A binder for this site on rubredoxin from Arcobacteraceae has a mixed chemical problem to solve. The surface spans strands, a helix and long loops, where greasy side chains lie next to polar ones and exposed backbone. Covering the former sheds water favorably, but covering the latter is costly unless the binder supplies hydrogen-bond partners.

The target sequence is: MLDFILIDVREMMEYKMSHIVGTDAIVPTSNFYAEIEKFNDKKEEPIIVYCLSGSRSYQVQHAMKSLGFKQVGNLQYGTMSFSGKTEQG

The starting design, a 94-residue minibinder, is: DEESELYERIMEELVDEFEEFVERQGGRLEDVIEFLIFGEVSDEERERAIERFEELIREFLRERGIEVSPEELKRLAGEFEFAILNRLRRRRRQ

All structures and changes in binding described here are computed predictions, not measurements. Each trial makes a substitution in the binder and is compared with the best design so far.

Q: Is there any binding penalty from E54F?

A: Yes, a penalty is predicted, so the starting design stays. In the binder's third helix, E54 lies against target Y77 and hydrogen-bonds to it. Phenylalanine cannot make that bond and only grazes the tyrosine, so the new ring appears to offer little in return.

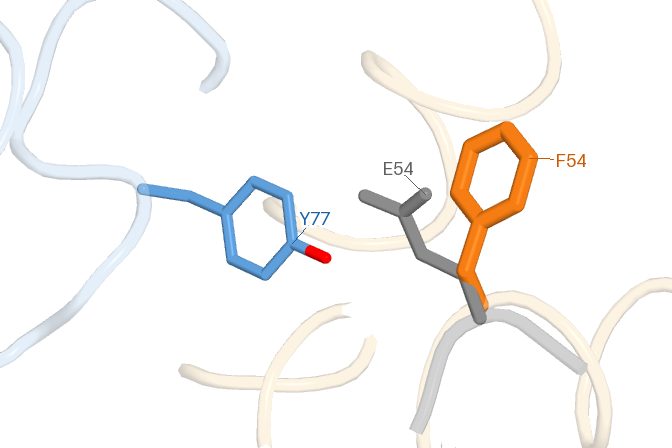
E54F beside target Y77, with the old side chain in gray, the new one in orange and target residues in blue. Each close-up shows one of several predicted models, with close polar atoms joined by dashes; a bond that most other predictions lack is treated as absent in the text.

Q: Is the F82I variant predicted to strengthen or weaken binding?

A: It is predicted to strengthen it, and F82I is carried forward. In the fourth helix, the binder's phenylalanine rests against target I20 and the target's own F82. Isoleucine keeps the contact with target F82 and trades I20 for L75. Binder I37, R75 and E79 also gain contacts with target L75, S81 and F82, respectively, although binder E81 stops pressing against target Q76. A smaller, branched hydrophobe may let the surrounding surfaces settle together more closely.

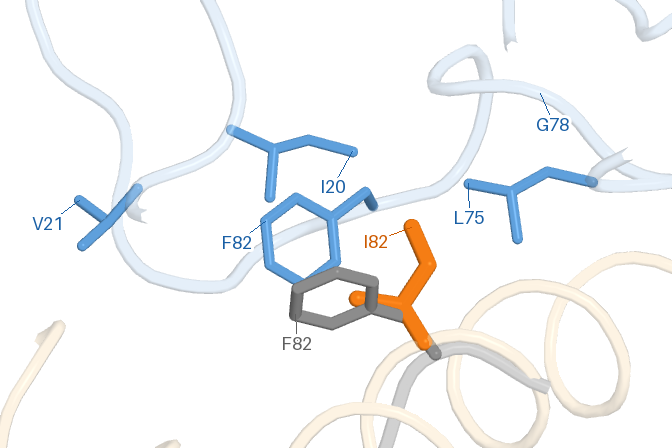
F82I among target I20, V21, L75, G78 and F82.

Q: What does Y7H do to the strength of the complex?

A: It is predicted to weaken it, and the substitution is dropped. Y7, in the binder's first helix, covers target S83 and G84, whereas histidine reaches only S83. Binder E79 also loses its packing against target F82 and S83 and its hydrogen bond to the S83 backbone. The larger ring may help hold this end of the target against the binder.

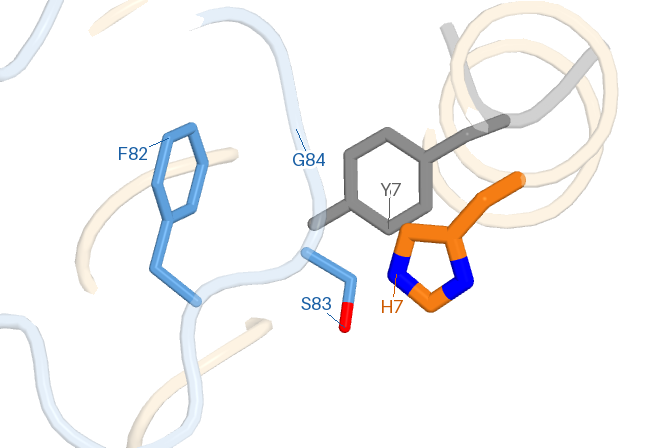
Y7H near target F82, S83 and G84.

Q: Does the V41Y variant bind more tightly or more loosely than the best design so far?

A: Neither; it is predicted to bind about as well, so valine stays. From a binder loop, V41 touches Y58, Q61, H62 and K65 on the target's helix. Tyrosine gives these up for a hydrogen bond to target Q76, while binder E40 gains a salt bridge to target K65. Binder S42 and D43 lose their backbone hydrogen bonds to target Y58, and binder L36 leaves target Y77. The gains and losses seem to cancel.

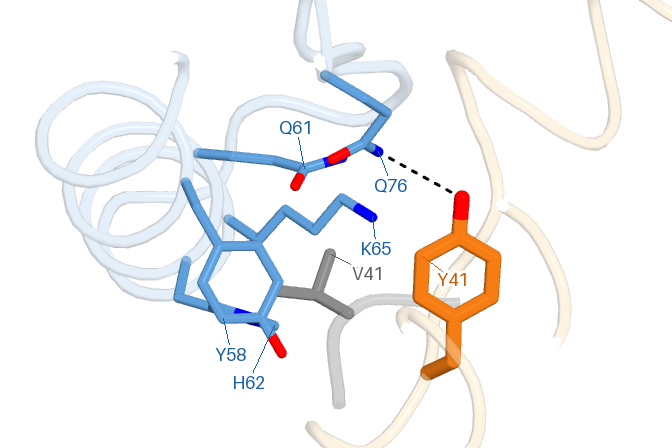
V41Y with target Y58, Q61, H62, K65 and Q76.

Q: Is R89W expected to increase affinity for the target?

A: No, a decrease is expected, and arginine is retained. R89, in the binder's fourth helix, lies against target F4, hydrogen-bonds to the backbone of F4 and G22, and forms a salt bridge with D24. Tryptophan preserves only the packing against F4. Binder E79 also loses its packing against target F82 and S83 and its bond to the S83 backbone. Aromatic bulk seems a poor replacement for a charged group that donates hydrogen bonds in several directions.

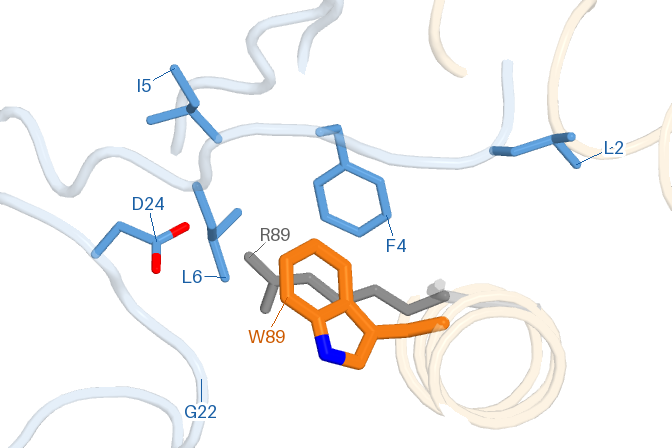
R89W near target F4, G22 and D24.

Q: Does I50A carry a binding penalty?

A: Yes, the prediction shows one, and I50 stays. This residue in the binder's third helix leans on target Q76. Alanine still touches Q76 and adds a hydrogen bond involving backbone with target Y77, while binder E81 regains contact with Q76. However, binder L36 loses its backbone hydrogen bond to Q76, and binder V41 and S42 lose their contacts with target Y58. Isoleucine's bulk probably helps position these neighbors.

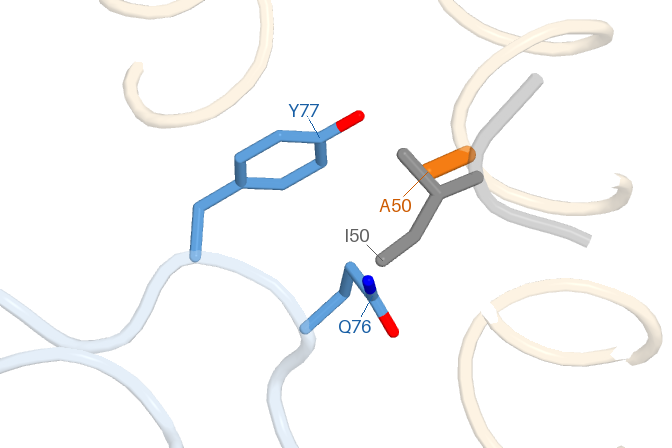
I50A beside target Q76 and Y77.

Q: Is E81R predicted to strengthen or weaken binding?

A: It is predicted to weaken it greatly, and it is set aside. From the binder's fourth helix, E81 nestles against target L75 and Y77 and hydrogen-bonds to the backbone of Q76 and Y77. A carboxylate is well suited to accepting bonds from backbone NH groups, while arginine is longer, positive and a donor. That mismatch is a plausible cause, but the variant cannot be placed reliably on the target, so its contacts are unknown.

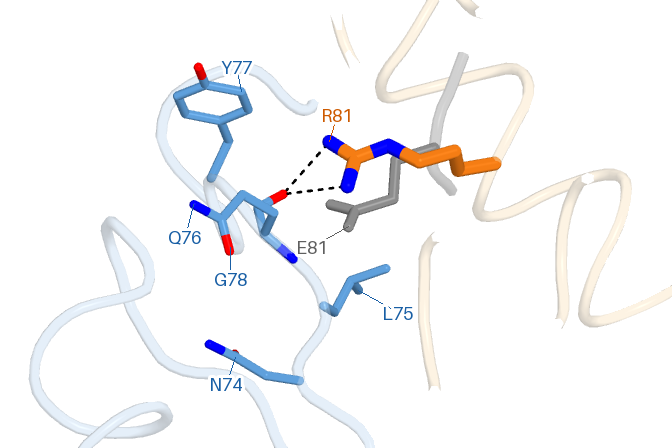
E81R with target L75, Q76 and Y77.

Q: How does A77L affect the strength of the complex?

A: It weakens the modelled complex, so alanine is kept. Binder A77, in the fourth helix, touches target Y77. Leucine does too, but binder E54 loses both its hydrogen bond and its packing with that tyrosine. The larger side chain may disturb the arrangement that lets E54 reach the ring.

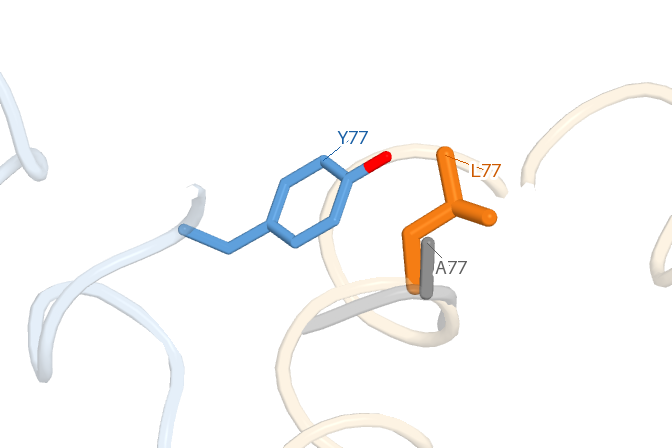
A77L beside target Y77.

Q: Would the G78S variant bind more tightly or more loosely than the best design so far?

A: More loosely, according to the prediction, and glycine remains. Binder G78, also in the fourth helix, only brushes target Y77. Serine makes fuller contact with it, but binder R75 loses its contact with target S81. Space may be tight here, although these small changes do not clearly explain the result.

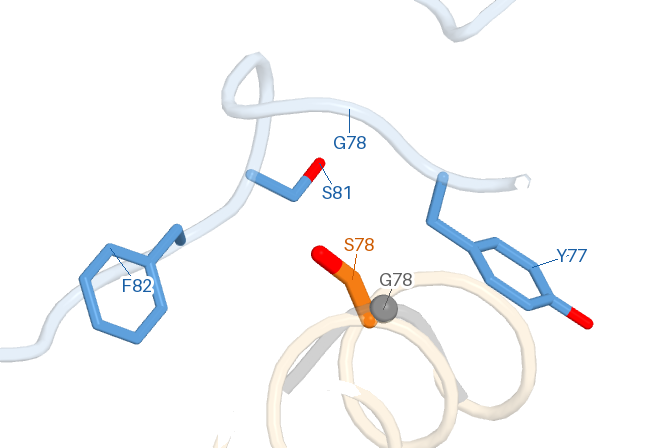
G78S near target Y77, G78, S81 and F82.

Q: Is R46Y expected to raise affinity?

A: No, it is expected to lower it, and R46 stays. In the binder's third helix, this arginine lies along target Y58 and Q76 and hydrogen-bonds to Q76 and the G54 backbone. Tyrosine keeps all but the G54 bond. Binder V41 also loses its packing against target Y58, and binder S42 and D43 lose their backbone bonds to it. Binder E30 gains a bond to the target M1 backbone and binder E81 touches target Q76, apparently without making up the loss. Arginine's reach and flexibility may suit this crowded spot better than a rigid ring.

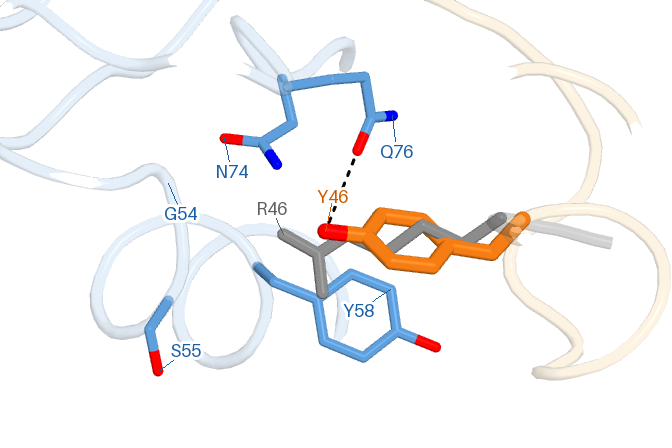
R46Y with target G54, Y58 and Q76.

Q: Is there a binding cost to E79T?

A: Yes, a cost is predicted, so glutamate is retained. E79, in the binder's fourth helix, rests against target F82 and S83 and hydrogen-bonds to both the side chain and the backbone of S83. Threonine replaces all this with a bond to the backbone of target S81. It is probably too short to reach the same partners.

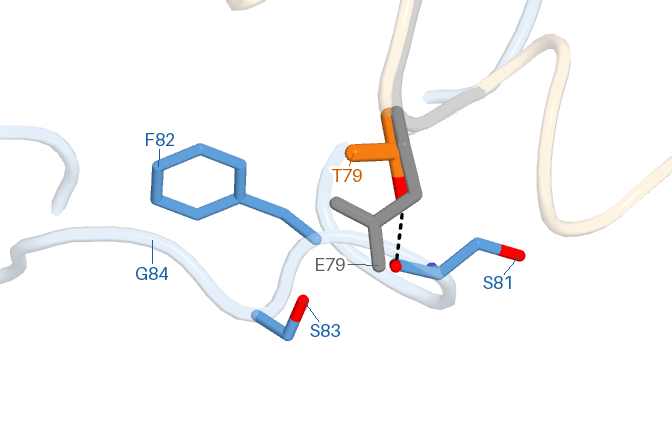
E79T near target S81, F82, S83 and G84.

Q: Is the F38D variant predicted to bind more strongly or more weakly?

A: Much more weakly in the prediction, and it is not carried forward. F38, in the binder's second helix, covers target I48, Q71, V72 and G73, in and beside the strands. Aspartate makes only glancing contact with target Q61 and V72, and binder I37 loses touch with target G73 and L75. New contacts from binder E8 to target K85, binder G39 to target K65 and binder L85 to target L75 do not compensate. The likely problem is that a small, charged group prefers water to this largely nonpolar patch.

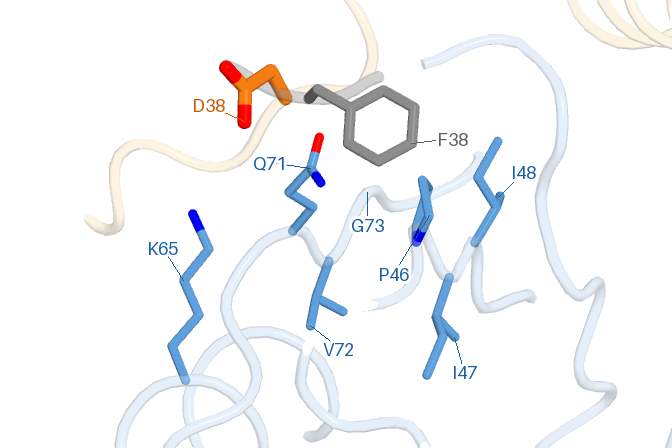
F38D with target I48, Q71, V72 and G73.

Q: What does R89A do to the strength of the complex?

A: It is predicted to weaken it, so arginine again stays. Like tryptophan, alanine at this binder position touches target F4 but loses the backbone bonds to F4 and G22 and the salt bridge to D24. This time no other contacts change. Since a large and a small replacement both fare worse, arginine's polar tip is probably what matters.

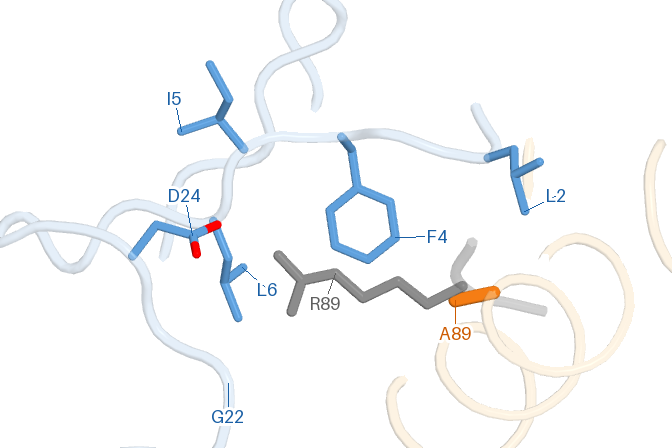
R89A near target F4, G22 and D24.

Q: Does the F53Q variant bind more tightly or more loosely than the best design so far?

A: It is predicted to bind more loosely, and F53 is kept. From the binder's third helix, the phenylalanine sits against target Y77, whereas glutamine makes no lasting contact with the target. The tyrosine seems to benefit from a broad, nonpolar neighbor on this side.

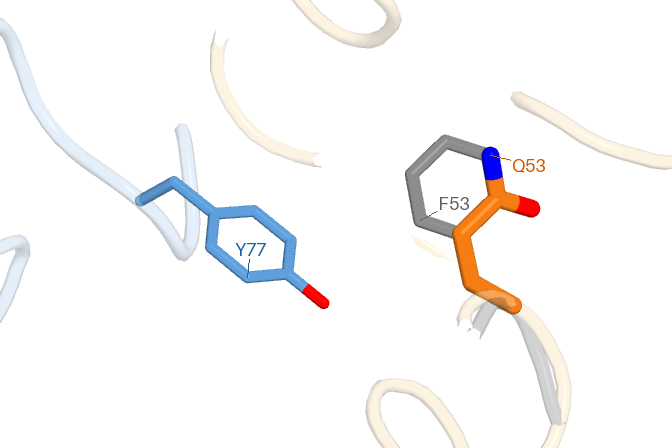
F53Q beside target Y77.

Q: Is V41N expected to increase affinity?

A: No, little change is expected, and valine remains. Asparagine in this binder loop exchanges valine's packing against the target helix for a hydrogen bond to Q61 and bonds involving backbone with Y58 and H62. Binder S42 loses its backbone bond to target Y58. Together with V41Y, this suggests that the position can use quite different chemistry to similar effect.

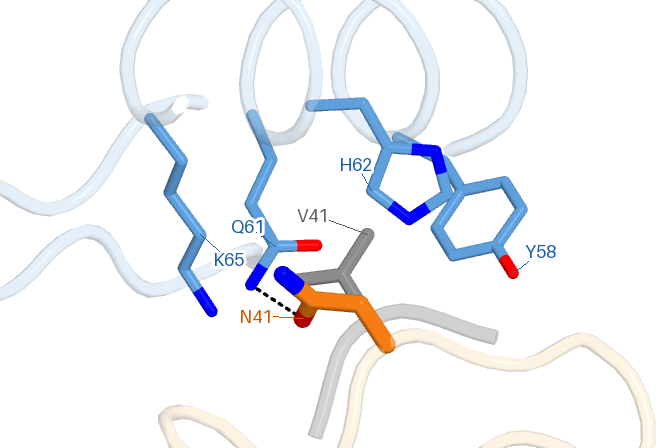
V41N with target Y58, Q61, H62 and K65.

Q: Is there any binding penalty from N86L?

A: None; the prediction shows a bonus, and N86L is carried forward. N86, in the binder's fourth helix, has no persistent contact with the target, while leucine lightly touches target I20 and V21. Binder I82 now reaches target I20, binder E81 regains target Q76, and binder E34 hydrogen-bonds to the target M1 backbone. Leucine's own contact is slight, so the benefit may come from removing a polar amide near a hydrophobic patch and helping its neighbors fit.

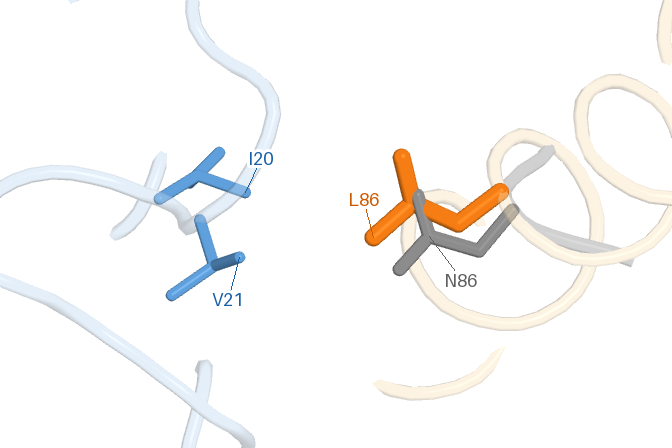
N86L near target I20 and V21.

The best design overall is F82I+N86L, which has a confidently modelled interface and is predicted to bind far better than the starting design.

Its sequence is: DEESELYERIMEELVDEFEEFVERQGGRLEDVIEFLIFGEVSDEERERAIERFEELIREFLRERGIEVSPEELKRLAGEFEIAILLRLRRRRRQ

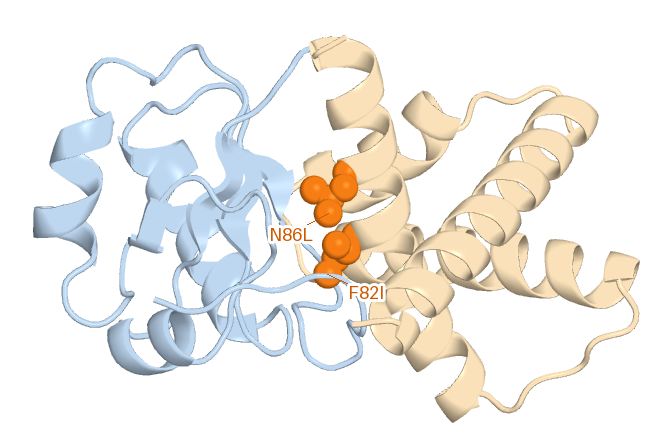
The whole final complex, with the target in pale blue, the binder in pale orange and the side chains that differ from the start as orange spheres.

For this target, the predictions favor hydrophobic side chains that fit their patches: binder F38 over target I48 and V72, and binder I82 and L86 near target I20. Around target Q76 and Y77, they favor bulk at binder I50 and F53, a hydrogen-bonding glutamate at E54, and very small residues at A77 and G78. They also favor polar groups that reach the target's backbone: binder E81 for Q76 and Y77, E79 for S83, R46 for G54, and R89 for F4 and G22, with a salt bridge to D24. Binder Y7 is preferred to histidine over target S83 and G84, while binder position 41 tolerates valine, tyrosine or asparagine.

The largest predicted losses come from reversing the charge at binder E81 and putting an acid in place of binder F38. The predictions also discourage swapping the hydrogen-bonding binder residues R46, E54 and R89 for aromatic rings, or crowding target Y77.